Mutating a nanobody against a Marinoscillum ABM domain protein

The target is an ABM domain-containing protein from Marinoscillum, and the chain shown may be just one domain of it.

Target sequence: MTNQNIKEVVVYTLNEKVDPANAFAFVREILAGYHGVVSIETEQMLNDPLTYMDIIVWENAKQAQEAQQNFEKHPRASEFGHYFKETKFFAHFQPLQSN

The binder is a nanobody of 116 residues with this starting sequence: EVQLVESGGGLVQAGGSLRLSCAASGSISSYEIMGWYRQAPGKQRVVVASITSGGSTRYSNSVKGRFTISRDNAKNTVYLQMNSLKPEDTAVYYCWLLMRSSRFYWGQGTQVTVSS

Predicted complex (target, then binder):
Amino acid sequence: MTNQNIKEVVVYTLNEKVDPANAFAFVREILAGYHGVVSIETEQMLNDPLTYMDIIVWENAKQAQEAQQNFEKHPRASEFGHYFKETKFFAHFQPLQSN
Amino acid sequence: EVQLVESGGGLVQAGGSLRLSCAASGSISSYEIMGWYRQAPGKQRVVVASITSGGSTRYSNSVKGRFTISRDNAKNTVYLQMNSLKPEDTAVYYCWLLMRSSRFYWGQGTQVTVSS
């Protein structure tokens, strides 16, 4: 096991009538309640205005995996269907060994 | 480095009001979103309210109509006005902030106790 920071990459689509700013705020609110989250960045897919990518940094793999495993049990998990249509990609990544 | 300091907690009777403050110490050039969550003993953390840098506010259903989040950007301070308090509002309240540099910060929490 490693204590390296872990990146989580999520590619997803929003429901068409959702204000993207509300969807992004919702994700940040969820993350603010998890232990071990460090940061999040969100970017829009170049040629699809409804598709986005989040890059989330976690302190370690255990915290990232616990968040993933317990996602459906989050008190606000039922609100996800309001904002998000589809998850196209989800994975955890570790730094390459460069030294 | 950003430090968040909460104040304004305390003991209050049901039906009463409290105003929480969260001041960011140090200089913050810009933030994306600030907010509050709470945690009661033995329960999961629950987000209470948030406010974006643009002024948009969001509330959990359990506090809508009773709590108001606001901010003073000149003081880098976010407030939570809590009215019509109920015993189920008893918790430690934590403020949090996401900087535009993408990094999260949290405060140490302030206790709110609502007696019946």
């Amino acid at each position: 096991m490693t204590n390296q920071n872990i990146k989580e990459v999520v590619v997803y689509t929003l429901n068409e009538k959702v204000d993207p700013a509300n969807a992004f705020a919702f994700v940040r609110e969820i993350l603010a309640g998890y232990h071990g989250v460090v940061s999040i960045e969100t970017e829009q897919m170049l040629n699809d205005p409804l598709t986005y990518m989040d890059i989330i940094v976690w302190e370690n793999a255990k915290q990232a995996q616990e968040a993933q495993q317990n996602f459906e049990k989050h008190p606000r998990a039922s609100e996800f269907g309001h904002y998000f249509k589809e998850t196209k990609f989800f994975a955890h990544f570790q730094p390459l060994q460069s030294n | 480095e950003v430090q968040l300091v909460e104040s304004g907690g305390g003991l209050v009777q049901a039906g009463g009001s409290l105003r929480l403050s969260c001041a960011a110490s140090g200089s913050i050039s810009s933030y994306e979103i600030m907010g509050w969550y709470r945690q009661a003993p033995g329960k999961q953390r629950v987000v209470v309210a948030s406010i974006t840098s643009g002024g948009s506010t969001r509330y959990s259903n359990s506090v809508k109509g009773r709590f108001t989040i606001s901010r003073d950007n000149a003081k880098n301070t976010v407030y939570l006005q809590m009215n019509s308090l109920k015993p189920e509002d008893t918790a430690v309240y934590y403020c949090w902030l996401l900087m535009r540099s993408s990094r999260f910060y949290w405060g140490q929490g302030t206790q709110v106790t609502v007696s019946s």

Numbering is sequential along each chain and follows no antibody scheme. The site on the target combines a helix bearing Ala25, Arg28, Glu29 and Ala32, a strand running from Val38 to Glu41, and a region around Pro75 and Tyr83. The nanobody meets it with all three CDR loops and part of its framework.

All structures here are predicted, and the outcomes are computed from their interfaces rather than measured. Each trial mutates the parent, meaning the best design so far, and is compared with it. Residues belong to the nanobody unless identified as the target's.

Trial 1. With Leu98Phe and Ser102Asp in CDR3, predicted binding is stronger. Leu98 lies against target Arg28 and Ile40, whereas the larger phenylalanine rests on target Ser39 and Ile40. Asp102 gives up the serine's backbone hydrogen bond to target Ile40 and only grazes the strand. The ring may cover the strand better, but neither mutation is tested alone. Both pass into the new parent.

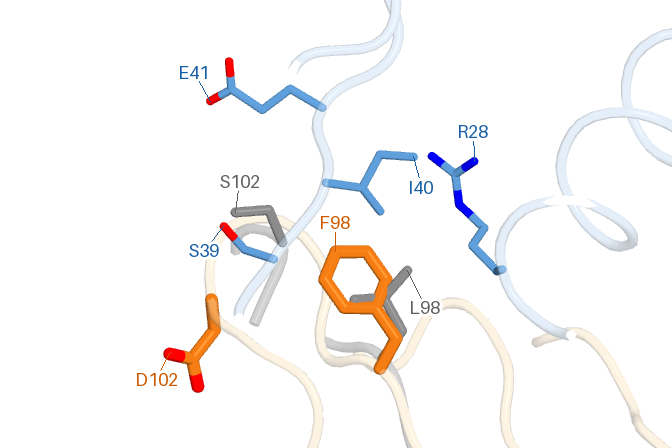
Leu98Phe and Ser102Asp near target Arg28, Ser39, Ile40 and Glu41, with old side chains gray, new ones orange and target residues blue. Each close-up shows one of several predicted models, with close polar atoms joined by dashes; only those that persist from model to model count as bonds in the text.

Trial 2. Ile33Leu in CDR1, together with Asp102Ser, comes out far behind in the prediction. Ile33 touches target Ala25 and Arg28, but leucine keeps only the alanine. Neighboring Glu32 loses its packing and salt bridge with target Arg28, while Phe98 shifts onto that arginine. Ser102 regains the backbone bond to target Ile40, apparently too little to offset the disturbance at the helix.

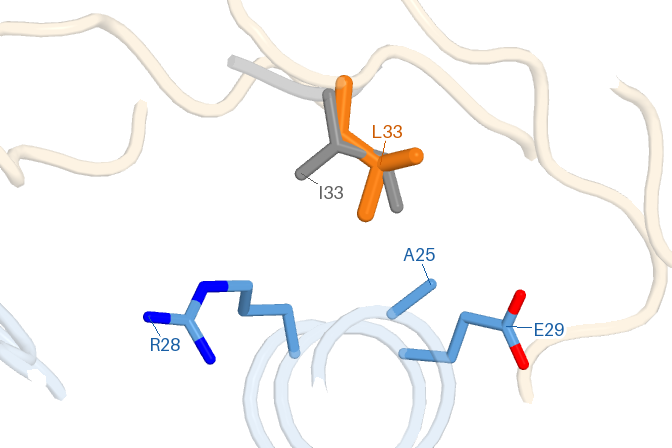
Ile33Leu beside target Ala25, Arg28 and Glu29.

Trial 3. The pairing of Ser101His and Asp102Ser is predicted to be tolerated, leaving the design about level with the parent. Ser101 has no steady partner, while the longer histidine forms a hydrogen bond to target Glu41. Position 102 still only skims the strand, and Phe98 loses target Ser39. A gain and a loss may be cancelling out. The parent is kept.

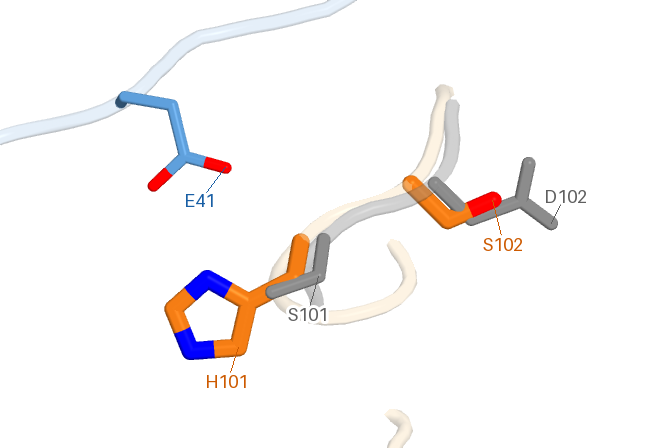
Ser101His and Asp102Ser with target Glu41.

Trial 4. Tyr31Phe and Ile33Leu are expected to reduce affinity sharply. Neither aromatic residue at 31 makes a lasting target contact. Leu33 again lacks the isoleucine's contact with target Arg28, and Glu32 stops packing there as Phe98 moves in. Asp102 gains a backbone bond to target Ile40. The resemblance to trial 2 suggests that leucine fits poorly among these particular neighbors.

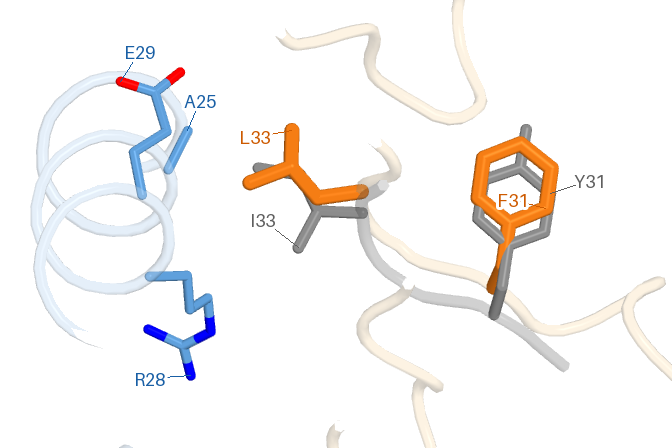
Tyr31Phe and Ile33Leu with target Ala25, Arg28 and Glu29.

Trial 5. Arg58Glu in CDR2 and Asp102Thr make predicted binding much weaker. Arg58 lies against target Phe26, forms a salt bridge with target Glu29 and hydrogen-bonds to target Tyr83, whereas Asp102 is peripheral. The variant cannot be placed reliably, so its contacts are unknown. Reversing the charge plausibly creates repulsion with target Glu29, outweighing any benefit from removing a positive charge near target Arg76.

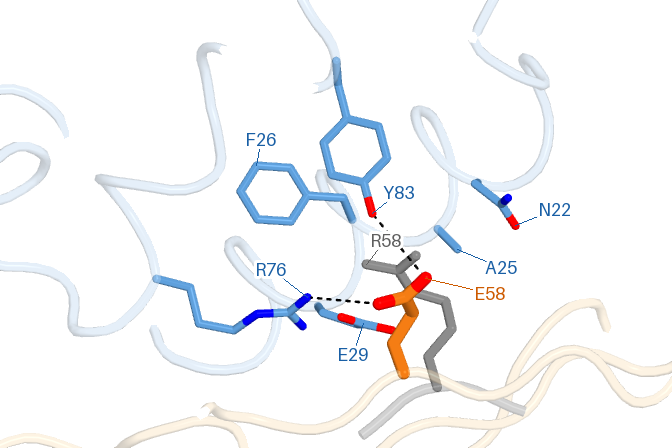
Arg58Glu among target Asn22, Phe26, Glu29, Arg76 and Tyr83.

Trial 6. Combining Thr52Ser in CDR2 with Ser101His is predicted to be advantageous. Position 52 has no steady target contact before or after. His101 again supplies the hydrogen bond to target Glu41 that serine lacks, and its ring NH is a suitable donor for a carboxylate. That bond is the visible gain, although the difference from trial 3 suggests that Ser52 or the retained Asp102 also matters. This variant becomes the parent.

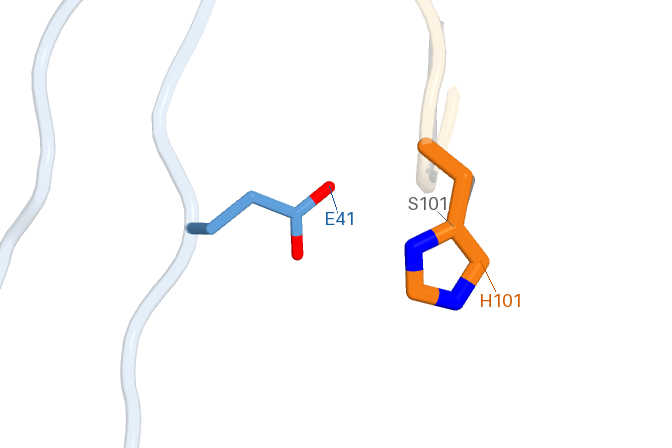
Ser101His beside target Glu41.

Trial 7. Ile33Leu and Asp102Ser, applied to this parent, are far inferior by the score. Leu33 keeps target Ala25 but loses target Arg28, and Glu32 no longer packs against that arginine. Phe98 once more trades target Ser39 for target Arg28, while Ser102 only brushes the strand. The mutations at 52 and 101 evidently do not rescue this pair.

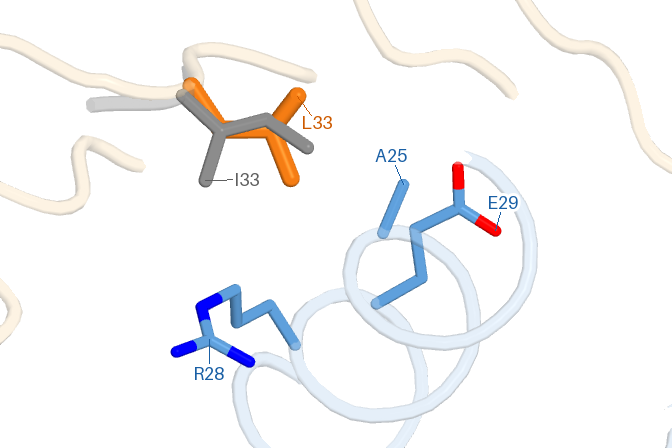
Ile33Leu next to target Ala25, Arg28 and Glu29.

Trial 8. Ile33Glu with Asp102Leu is predicted to be severely damaging. No dependable model of the complex emerges, so only the old contacts offer guidance. Ile33 sits against target Ala25 and Arg28, and a carboxylate may be costly to bury there even beside an arginine. Leu102 also puts a hydrophobic group where the parent makes little contact. Either mutation could contribute.

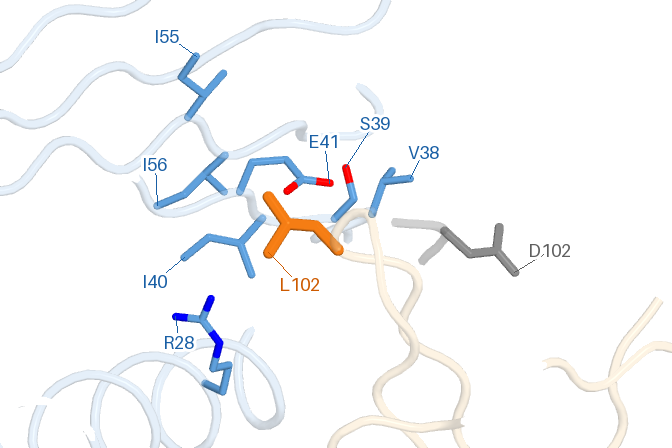
Asp102Leu, with the variant laid onto the parent's pose, near target Arg28 and the target strand from Val38 to Glu41.

Trial 9. Predicted binding is weaker with Tyr31Phe and Asp102Ser. Position 31 still has no steady partner, and position 102 still grazes target Val38 and Ser39. Farther away, framework Gln44 and Val46 lose target Pro75, while Trp106 gains packing on target Ala32. Contacts at the mutated positions do not explain the result.

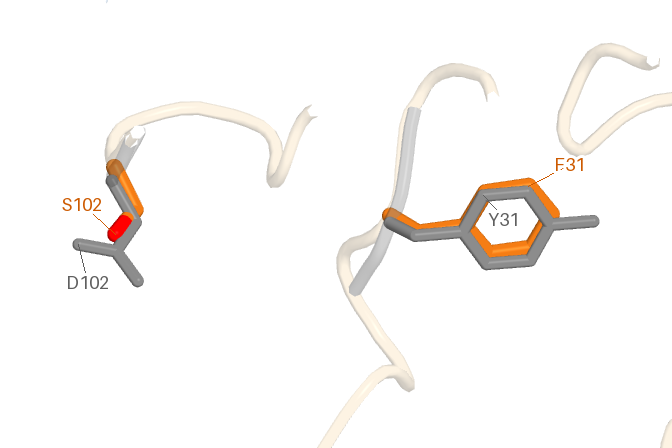
Tyr31Phe and Asp102Ser, with no target residue close enough to be drawn.

Trial 10. Asp102Met and Phe104Asp fall far behind the parent in the prediction. Asp102 hardly meets the target, but Phe104 nestles between helix and strand, against target Arg28, Leu31, Ala32, Val37, Ser39 and Ile40, with its backbone bonded to target Val38. The variant has no reliable placement. Putting a small, charged residue on this largely nonpolar patch is the likelier cause.

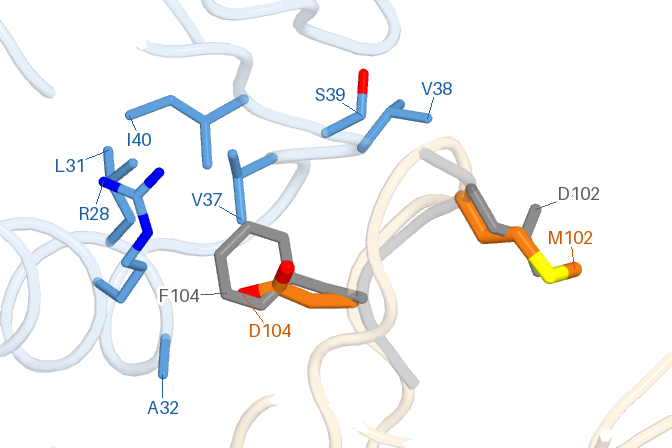
Phe104Asp and Asp102Met, with the variant laid onto the parent's pose, near target Leu31, Ala32, Val37, Val38 and Ile40.

Trial 11. Tyr31Phe, Ile33Leu and Phe98Leu together are expected to enhance affinity. Phe31 has no steady contact, but Leu33 now holds both target Ala25 and Arg28, as isoleucine does. Leu98 leaves the strand for target Arg28, which Phe104 no longer touches. Every earlier Leu33 variant carries Phe98, so the smaller residue at 98 may leave room for leucine to settle against the arginine. Although that coupling is an inference, it shows why a mutation is worth judging in more than one background. All three mutations are carried forward.

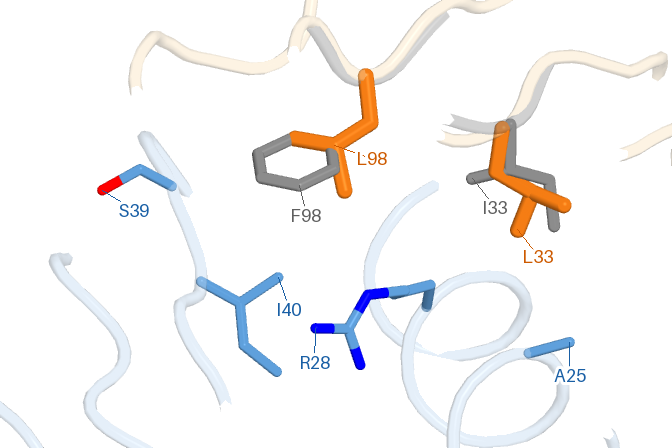
Ile33Leu and Phe98Leu with target Ala25, Arg28, Ser39 and Ile40.

Trial 12. Arg58Tyr, His101Gln and Phe104Leu give much weaker predicted binding. In this parent, Arg58 hydrogen-bonds to target Asn22 and Tyr83 besides pairing with target Glu29, His101 bonds to target Glu41, and Phe104 covers the nonpolar patch. Tyrosine cannot supply the salt bridge, glutamine changes the donor geometry, and leucine offers less surface. With the variant's position uncertain, these possible costs cannot be separated.

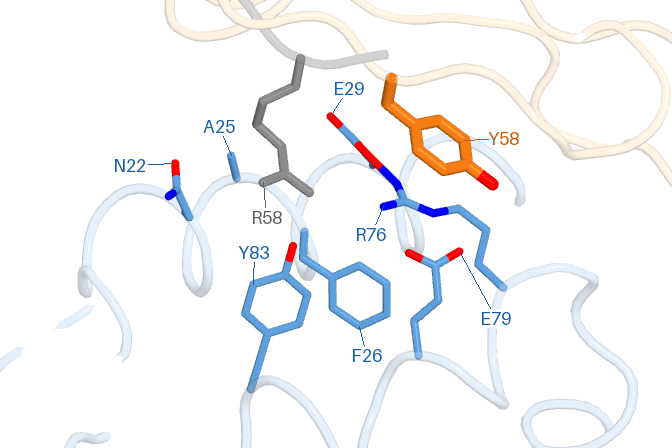
Arg58Tyr among target Asn22, Phe26, Glu29, Arg76, Glu79 and Tyr83.

Trial 13. His101Thr plus Asp102Gly is markedly inferior by the score. The short threonine scarcely reaches target Glu41, losing the histidine's side-chain and backbone hydrogen bonds. Gly102 forms a backbone bond to target Ile40, but Glu32 and Leu33 both stop packing against target Arg28. A more flexible CDR3 may settle onto the strand at the expense of contacts with the helix.

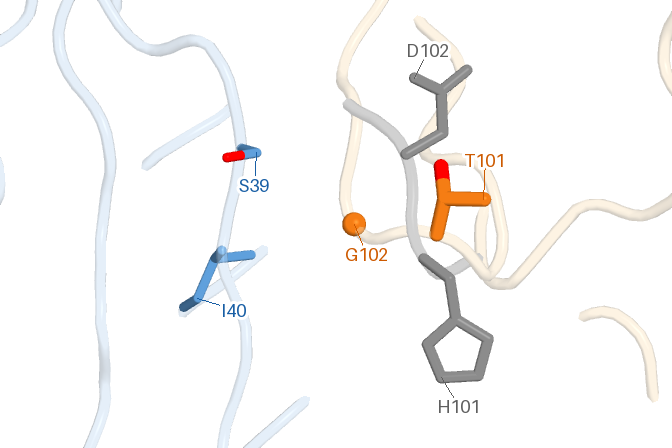
His101Thr and Asp102Gly near target Ser39 and Ile40, with the parent laid onto the new pose.

Trial 14. Met34Ile, His101Ser and Asp102Gly are expected to reduce affinity greatly. Position 34 makes no lasting target contact in either form, and Ser101 loses the hold on target Glu41. As in trial 13, Gly102 bonds to the backbone of target Ile40 while Glu32 and Leu33 lose their packing on target Arg28. The shared pattern points toward the CDR3 pair.

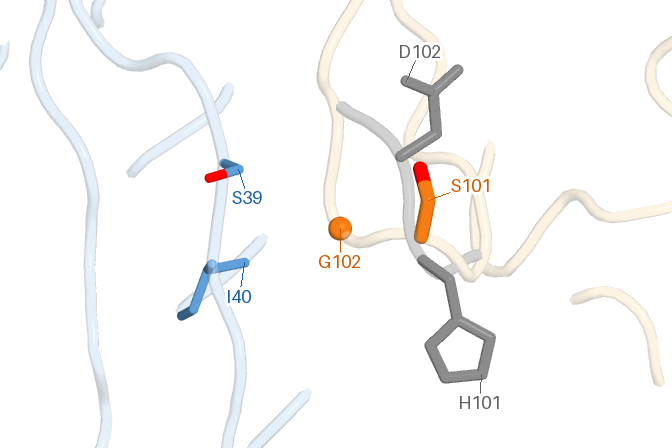
His101Ser and Asp102Gly near target Ser39 and Ile40, with the parent laid onto the new pose.

Trial 15. Arg58Met and Asp102Ser are predicted to be highly damaging. Methionine still touches target Glu29, but the salt bridge, the hydrogen bonds to target Asn22 and Tyr83, and the packing on target Ala25 and Phe26 all disappear. Leu33 also loses target Ala25, while position 102 remains marginal. A long side chain at 58 seems insufficient without arginine's charged, hydrogen-bonding tip.

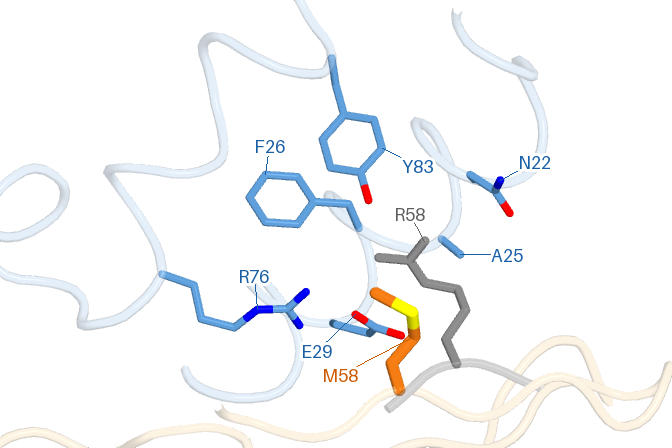
Arg58Met among target Asn22, Ala25, Phe26, Glu29 and Tyr83.

Trial 16. Leu33Ile, Ser50Thr and Arg103Met come out behind in the prediction. Each new residue keeps its predecessor's partners: target Ala25 and Arg28 for position 33, target Glu29 for 50, and target Val38 for 103. However, Arg58 no longer packs against target Glu29. Threonine's extra methyl group may disturb that neighborhood, but such similar contacts leave the cause unclear.

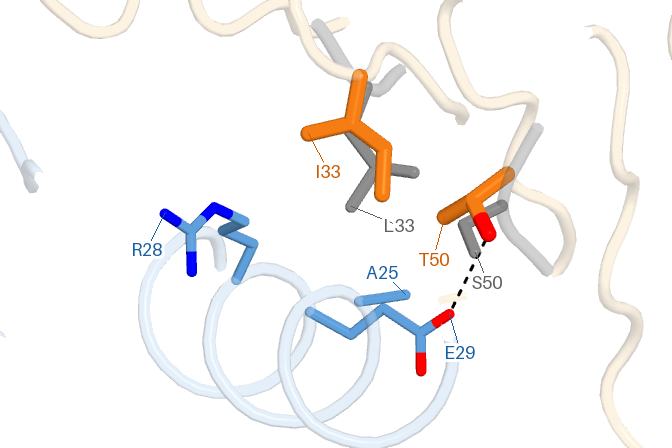
Leu33Ile and Ser50Thr with target Ala25, Arg28 and Glu29.

Trial 17. With Ser30Asn, His101Thr and Asp102Gly, predicted binding is far weaker. Neither residue at 30 engages the target steadily. Thr101 loses the hydrogen bonds to target Glu41, Gly102 gains the backbone bond to target Ile40, and Leu33 slips off target Arg28. This largely repeats trial 13, with no sign that Asn30 compensates.

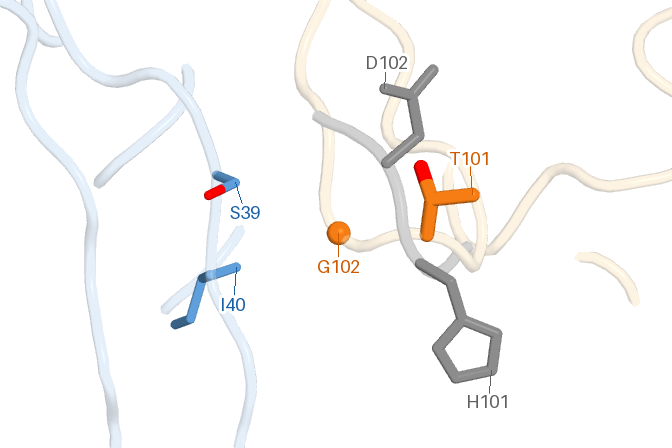
His101Thr and Asp102Gly beside target Ser39 and Ile40, with the parent laid onto the new pose.

Trial 18. Ser50Thr and Phe104Val are far inferior by the score. Thr50 retains the hydrogen bond to target Glu29 but not the packing. Val104 keeps the backbone bond to target Val38 and leans on that residue, yet abandons the patch covered by the ring. Elsewhere, Tyr37 and Trp106 gain contacts, while Arg45, Arg58 and Trp96 lose target Gly33, Tyr83 and Glu29, respectively. Valine is probably too small to span helix and strand.

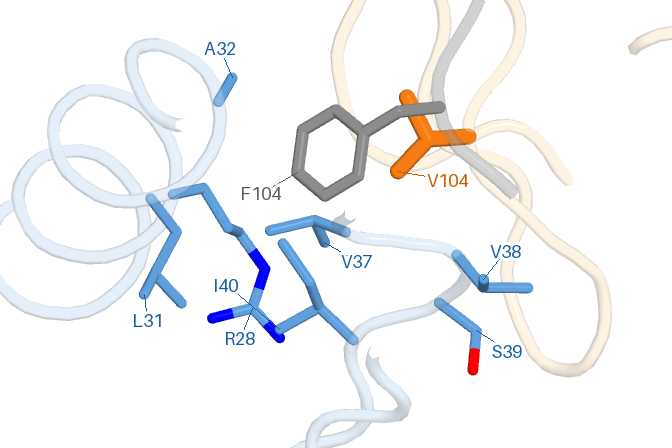
Phe104Val with target Leu31, Ala32, Val37, Val38 and Ile40.

The best design overall is the one from trial 11, which comes out far ahead of the start in the prediction. It carries Tyr31Phe, Ile33Leu, Thr52Ser, Ser101His and Ser102Asp, with position 98 back at its original leucine.

Final sequence: EVQLVESGGGLVQAGGSLRLSCAASGSISSFELMGWYRQAPGKQRVVVASISSGGSTRYSNSVKGRFTISRDNAKNTVYLQMNSLKPEDTAVYYCWLLMRHDRFYWGQGTQVTVSS

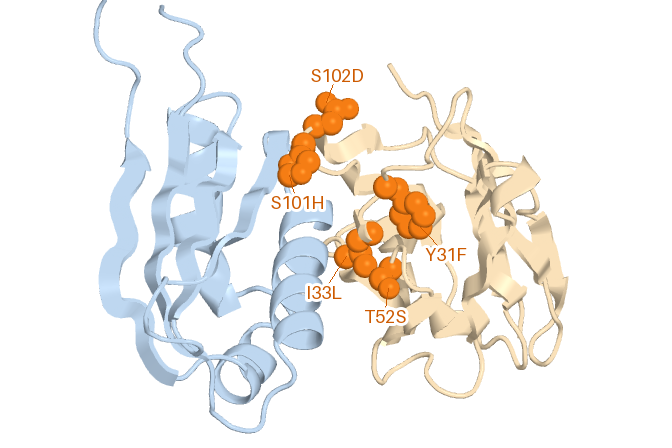
The final complex, with the target pale blue, the nanobody pale orange and the side chains that differ from the start as orange spheres.

The predictions favor a binder that holds the target's helix and strand together. They favor a large aromatic residue, Phe104, against target Leu31, Ala32, Val37 and Ile40, with its backbone paired to target Val38. Around target Glu29, they prefer arginine at 58, which also reaches target Asn22 and Tyr83, and a small hydroxyl-bearing serine at 50. Histidine at 101 provides a donor long enough to reach target Glu41. Trp96, Trp106 and framework residues 44 to 47 extend the interface, though no trial mutates them.

At target Arg28, the favored arrangement is an acidic Glu32 beside hydrophobic residues at 33 and 98, best chosen as a pair. Aspartate is preferred at 102, for reasons its sparse contacts do not reveal, and gaining a backbone bond there is no guarantee of stronger predicted binding.

Because every trial combines mutations, these preferences remain inferences. The predictions argue against shrinking or charging position 104, removing the arginine at 58, placing an acid at 33, combining Leu33 with Phe98, and pairing a short residue at 101 with glycine at 102.